# A nanobody on a DUF4129 protein from Arenimonas

The surface this nanobody covers combines a leucine-rich patch, exposed backbone and several charged side chains. It belongs to a DUF4129 domain-containing protein from Arenimonas, and the sequence shown may be just one domain.

Target: MRGRPKPRDPLEAAWLAFTRRLRRAGLAKRPAEPPLSFGERLSALLPDQADPLRSLSQRYASWRYAPGQMSLDDKARLIAELRAYRPTAARARSGE

Starting nanobody: EVQLVESGGGLVQAGGSLRLSCVASGITIENNALAWYRQPPGNERDWVATIGKELIRYADSVKGRFTVSRDNAKNTLYLQMNSLEPEDTATYYCWDFFNKIWGQGTLVTVSS

Modelled complex:
């Protein structure tokens, strides 16, 4: 068998897992589509989720294409937000 | 080639109902996300509803009145519109998320 590939950066891994969850819901990223373009398509499909979806895609693109600009705290926050995002119906209001 | 063809529009009185259809070709709607948009005369296109593999979402203005659904065997997306109001008057479009393809639209006119 082929040798193990090099481990992905945790943020890239979180992004890929995020795109995989969206693909299973029918929200597939197109081959070679830039993260910003994907975020805009998602925002058009789910306008009630546009703010978080644009935020995730813009921050990921910024990290990927301008590395070294993101603080460790911001990186950890983005990872957590990518891991938590679900494309399901709007969450139930809490504390009602 | 991907095509979306809307139909079912027409003139209906306020309080009435209409069902729109969007027949897809060149894609399998079961594995894709699709949306309904509408464009009132002289205005921008507004989002109405989205259906994906595991999600359905609606704009607040149509919640409880409109239902999106699909028939995978007919490769067809539906929009059931109940309790129609004059403000629902628009050209209704279906939109394919993956290919970014619009249909030609079907006009719905709701008279008071």
């Amino acid at each position: 068998m082929r040798g193990r590939p090099k481990p992905r950066d945790p943020l890239e891994a979180a992004w890929l897992a995020f795109t995989r969850r969206l693909r299973r819901a029918g929200l597939a990223k197109r081959p070679a589509e830039p993260p910003l373009s994907f975020g805009e398509r998602l925002s058009a499909l789910l306008p009630d989720q546009a703010d978080p979806l644009r935020s995730l895609s813009q921050r990921y693109a910024s990290w990927r294409y301008a590395p070294g600009q993101m603080s460790l705290d911001d990186k950890a926050r983005l990872i957590a937000e990518l891991r938590a995002y679900r494309p399901t119906a709007a969450r139930a209001r809490s504390g009602e | 080639e991907v095509q979306l063809v809307e139909s079912g529009g027409g003139l209906v009185q306020a309080g009435g109902s209409l069902r729109l259809s969007c027949v897809a070709s060149g894609i399998t709607i079961e594995n894709n996300a699709l949306a309904w948009y509408r464009q009132p005369p002289g205005n921008e296109r507004d989002w109405v509803a989205t259906i994906g593999k595991e999600l359905i979402r609606y704009a607040d203005s149509v919640k409880g009145r409109f239902t999106v659904s699909r028939d995978n065997a007919k490769n067809t997306l539906y929009l059931q519109m109940n309790s129609l109001e004059p403000e629902d008057t628009a050209t209704y479009y279906c939109w394919d998320f993956f290919n970014k393809i619009w249909g030609q639209g079907t006009l719905v006119t709701v008279s008071s």

All structures and binding outcomes here come from computer prediction, and none is measured. Numbering is sequential along each chain and follows no antibody scheme. Each mutant is built on, and compared with, the best design so far, called the current lead.

## Both sides of the leucine patch

Does K53F/K100R damage the interface between this binder and the target?

Result: Yes, predicted binding suffers badly. Binder K53, in CDR2, rests against target A25 and shares a backbone hydrogen bond with it, while K100, in CDR3, lies along target R41. The mutant has no reliable binding position, and neither mutation can be singled out.

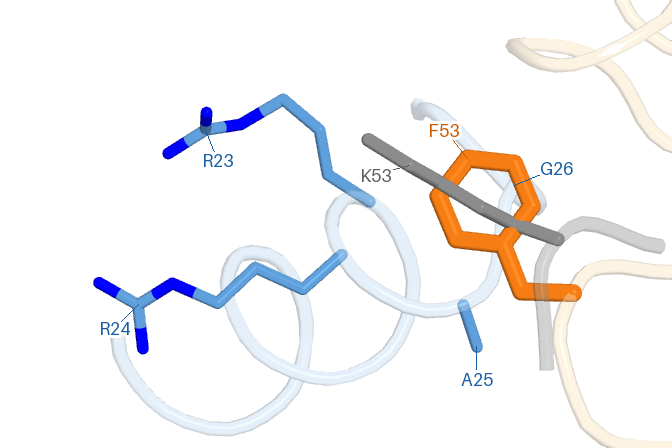
K53F near target R24, A25 and G26, with the old side chain gray, the new one orange and target residues blue. Only one of the repeated predictions is pictured each time, with dashes for its possible hydrogen bonds; the text follows the consensus of the predictions, so the two can differ.

Tighter or looser binding after L55Y/F97Y?

Result: Much looser, by prediction. Binder L55 in CDR2 meets target L27 and T88, and F97 in CDR3 nestles among target L27, R41, L42 and L45. With tyrosine at both, the binder finds no convincing fit. Added bulk or a hydroxyl among leucines could be responsible.

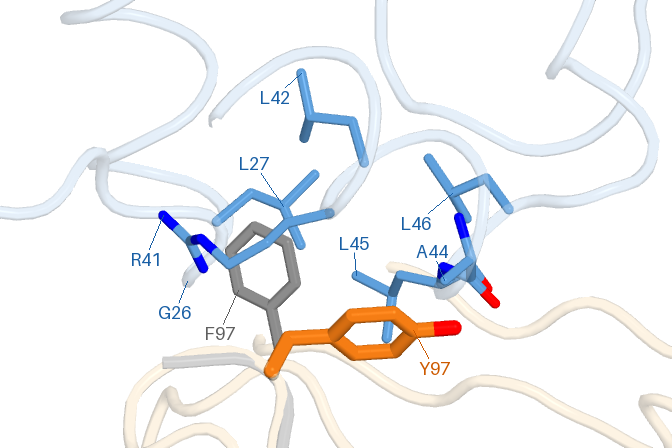
F97Y, overlaid on the earlier pose, among target L27, R41, L42 and L45.

## CDR2, facing target D48 and A25

Does R57V harm binding to the target?

Result: It does; modelled binding falls sharply. Binder R57 forms a salt bridge with target D48 and also touches Q49 and A90. Short, uncharged valine cannot make that bridge, and the binder's placement becomes uncertain.

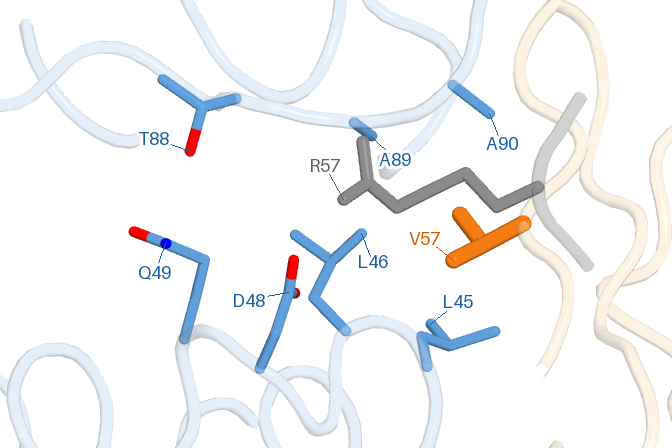
R57V beside target D48, Q49 and A90.

Suppose you are considering ordering G52K: should it bind better or worse than the current lead?

Result: Far worse, the prediction says. Binder G52 only grazes target A25, yet lysine leaves no dependable pose. The loop may need glycine's small size or backbone freedom, and a positive charge may be unwelcome near the target's arginines.

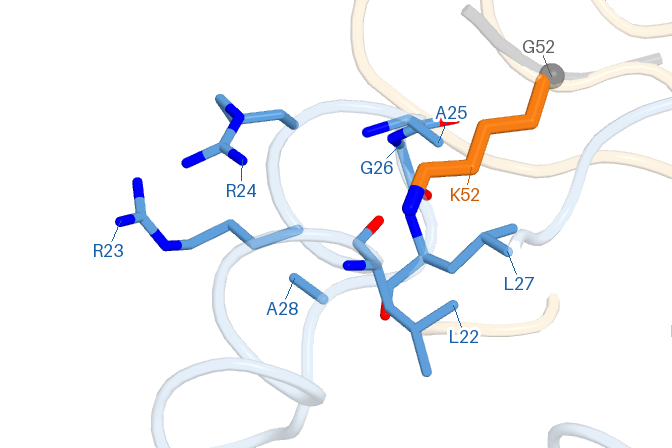
G52K, overlaid on the earlier pose, near target R23, R24 and A25.

Does G52F raise, lower or preserve binding?

Result: It lowers predicted binding. The binder adopts a different pose, with F52 against target P34, L36 and Y65, away from A25. Since a neutral ring also fails to keep the original arrangement, size or backbone shape seems a better explanation than charge alone.

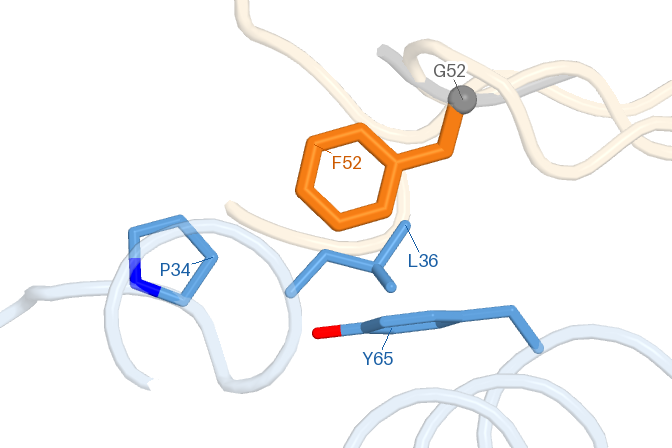
G52F by target P34, L36 and Y65, with the old binder overlaid on the new pose.

Can you tell whether R57K damages the interface?

Result: Yes, it likely does, severely. Lysine keeps the positive charge facing target D48, but the complex no longer takes a trustworthy shape. Together with the valine outcome, this suggests that arginine's reach and its broad, hydrogen-bonding guanidinium group matter.

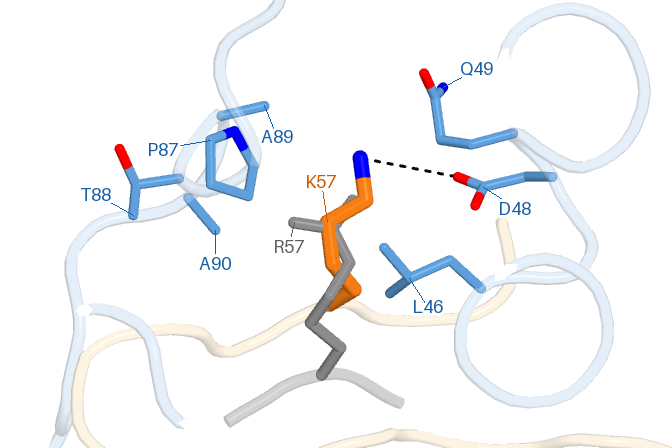
R57K near target D48, Q49 and A90.

## CDR3, facing target R30 and R41

Is binding tighter or looser with L34I/F98W?

Result: Tighter in the prediction, so this becomes the current lead. Binder position 34, in CDR1, only brushes target L45 before and after. In CDR3, W98 keeps phenylalanine's contacts with target A28 and R30, reaches P31 and adds a backbone hydrogen bond to R30. Binder W95 also gains contact with target R41. The visible changes cluster in CDR3, but the two mutations cannot be credited separately.

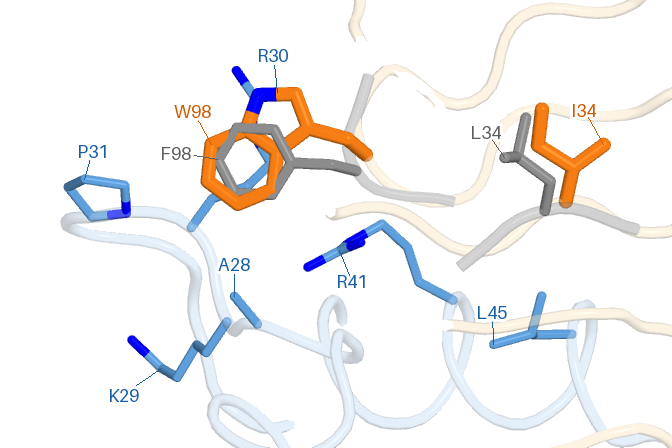
F98W and L34I with target A28, R30, P31 and L45.

Does K100Q harm binding?

Result: It doesn't; predicted binding improves, and Q100 joins the current lead. Like lysine, glutamine lies against target R41. Contacts actually lapse elsewhere, between binder L55, W95 and W98 and target L27, R41 and P31 respectively, so they do not explain the gain. Removing a positive charge beside R41 plausibly eases repulsion.

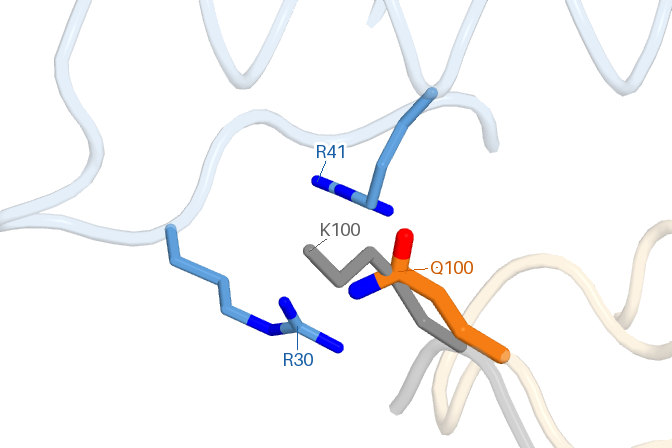
K100Q near target R30 and R41.

## CDR2 and the rim of the interface

If you order T50Q/R57K, should you expect better or worse binding than the current lead?

Result: Much worse; modelled binding collapses. Binder T50, in CDR2, touches target L45 and hydrogen-bonds to its backbone, while R57 pairs with D48. The mutant cannot be placed with any certainty. R57K already does this alone, so we learn little about glutamine at 50.

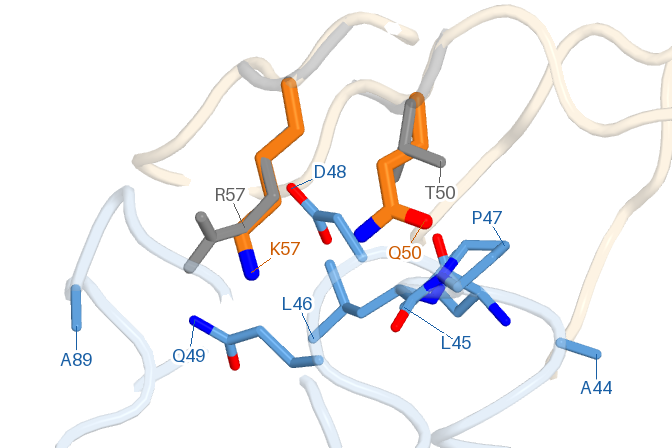
R57K and T50Q, overlaid on the earlier pose, near target L45 and D48.

Does E54R raise, lower or preserve binding?

Result: It preserves predicted binding, and the current lead stays. Binder E54 just skims target T88, and arginine extends that faint contact to R24 and A25. Binder T50 picks up target L46, and L55 regains L27. Tolerance of a charge reversal suggests that position 54 is largely exposed to solvent.

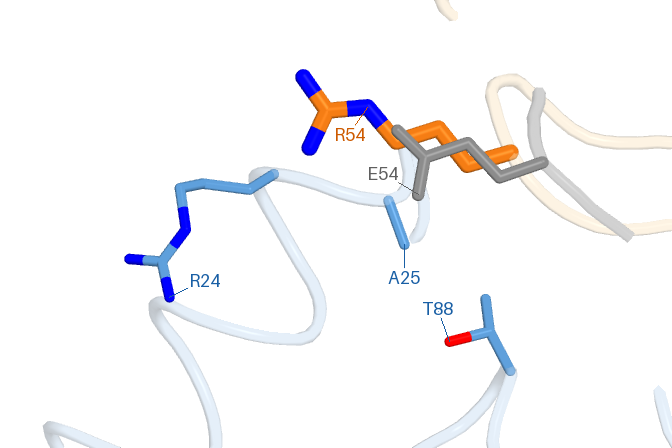
E54R near target R24, A25 and T88.

Would E54R/W98Y damage the interface?

Result: No, it likely benefits binding, and both mutations enter the current lead. R54 remains peripheral. Y98 keeps tryptophan's contact with target A28 and backbone hydrogen bond to R30, and restores close contact with R30. Binder K53 recovers its backbone bond with target A25, and L55 reaches P87. Because E54R alone is neutral, tyrosine is the likelier contributor, though the two may cooperate.

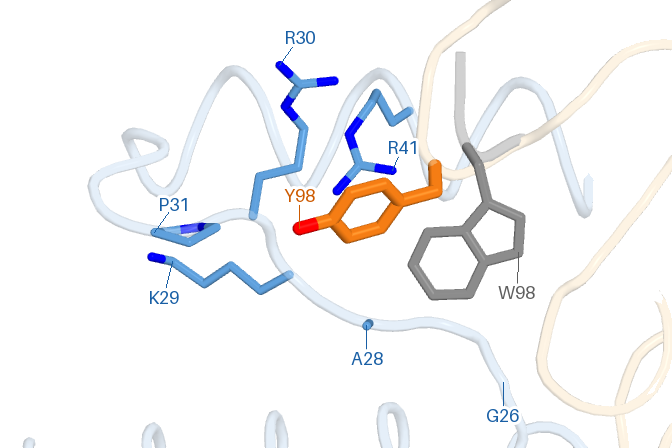
W98Y alongside target A28, R30 and P31.

Tighter or looser with N31D/N99D?

Result: Neither, really, as computed, and the current lead stays. Binder position 31 in CDR1 hardly meets target G26, and 99 in CDR3 hardly meets R30, whether asparagine or aspartate. Binder R57 gains a hydrogen bond to the backbone of target A89, while L55 loses T88. The new negative charge near R30 forms no salt bridge.

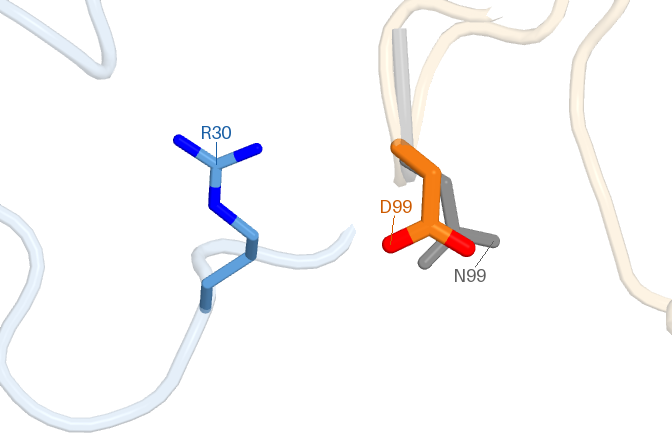
N99D beside target R30.

Does A33F/R57S harm binding?

Result: It does; predicted binding suffers heavily, and no credible pose remains. Binder A33, in CDR1, sits against target L45 and shares a backbone hydrogen bond with G26. Phenylalanine might crowd that spot, but losing the R57 bridge to target D48 could be enough by itself.

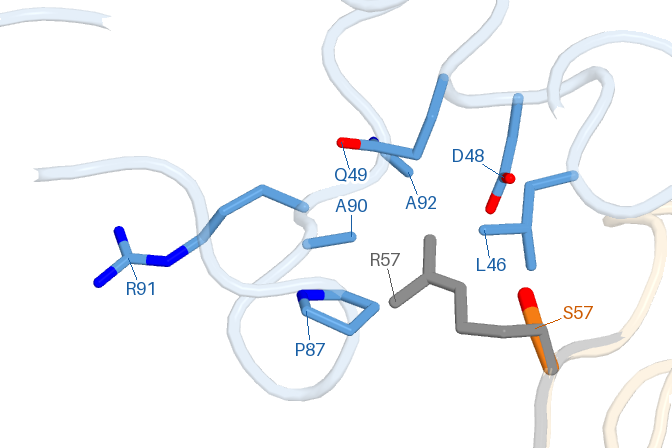
R57S, overlaid on the earlier pose, near target D48 and Q49.

## Around target L45 and A28

Before you order F97G, would you expect it to bind better or worse than the current lead?

Result: Neither, it is predicted to be about the same, and F97 stays. Glycine gives up the ring's packing with target L27, R41, L42 and L45 but keeps the backbone hydrogen bond to R41. Binder A33 shifts from target L45 to L27, R57 gains L46, and L55 loses P87. These adjustments do not clearly explain why losing the ring costs so little.

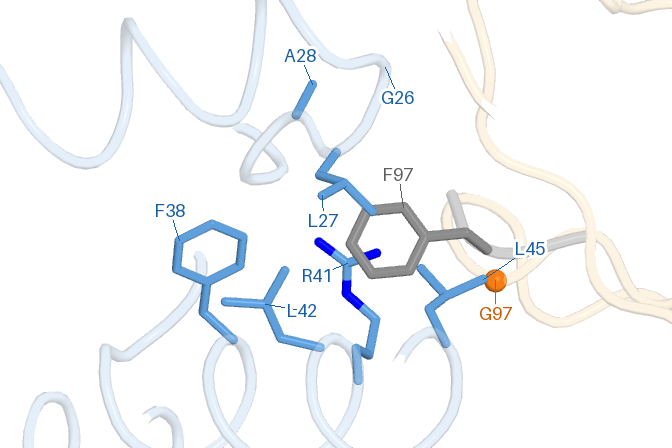
F97G among target L27, R41, L42 and L45.

Does T50S/R54F raise, lower or preserve binding?

Result: It preserves modelled binding and is not carried forward. Binder S50 keeps the contact with target L45 and the hydrogen bond to its backbone, but loses L46. F54 settles against target A25 as binder K53 loses its contact and backbone bond there. The hydroxyl shared by serine and threonine may be what counts at 50.

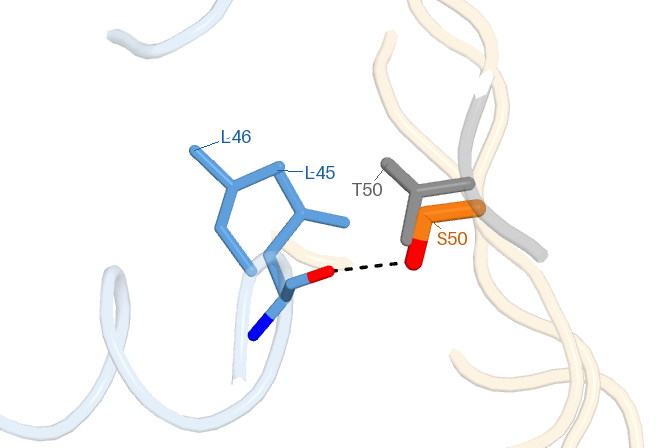
T50S next to target L45 and L46.

Is the interface damaged by F97R/N99D?

Result: Yes, binding likely suffers greatly, with no well-defined complex. N99D, at the fringe of target R30, is tolerated alongside N31D, so suspicion falls on F97R. Arginine would bring a charge among the target's leucines and next to R41, which may be much costlier than the gap glycine leaves.

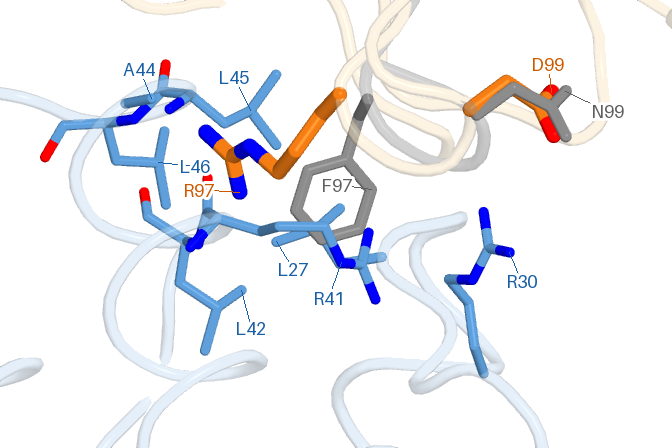
F97R and N99D, overlaid on the earlier pose, near target L27, R30, R41 and L45.

Tighter or looser binding after Y98L?

Result: Looser, by prediction, so Y98 stays. Leucine retains the contact with target A28 and the backbone hydrogen bond to R30, but no longer lies against R30. Binder Q100 gains a hydrogen bond to that arginine, while L55 loses target T88. A flat aromatic ring probably suits this surface better than a branched chain.

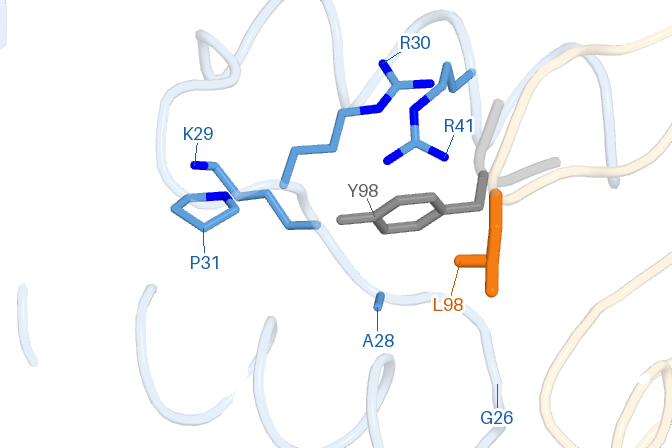
Y98L near target A28 and R30.

## The whole interface

The best design carries L34I/E54R/F98Y/K100Q. Its predicted binding is far better than that of the starting nanobody, and its interface is modelled with confidence.

Final nanobody: EVQLVESGGGLVQAGGSLRLSCVASGITIENNAIAWYRQPPGNERDWVATIGKRLIRYADSVKGRFTVSRDNAKNTLYLQMNSLEPEDTATYYCWDFYNQIWGQGTLVTVSS

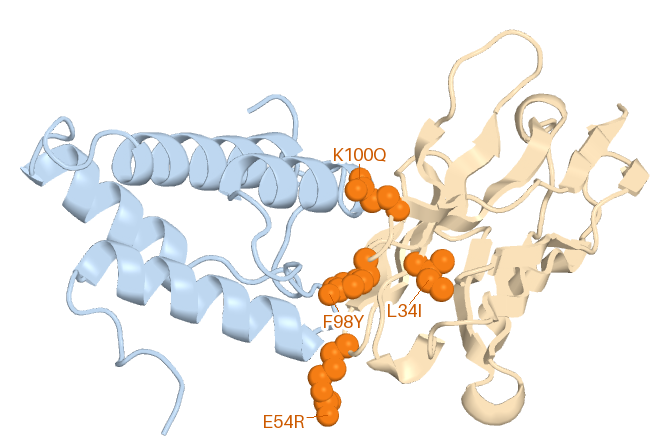
The final complex, with the target pale blue, the binder pale orange and side chains that differ from the start as orange spheres.

The predictions favor arginine at binder 57 to pair with target D48, where even lysine falls short, and glycine at 52. In CDR3 they favor an aromatic residue at 98, with tyrosine in the best design, against target A28 and R30, and neutral glutamine over lysine at 100 beside target R41.

Around target L45, the favored design keeps A33, W95 and a small hydroxyl side chain at 50. Binder Y37 hydrogen-bonds to the backbone of target A44, W47 covers P47 and D48, and L55 meets L27 and L46, though none of these residues is tested alone. Phenylalanine or glycine serves at 97, and rim positions 31, 54 and 99 accept changes of charge.

The predictions argue against replacing R57 or putting a large side chain at 52 and, less certainly because those mutations come in pairs, against arginine or tyrosine at 97 in the target's leucine patch.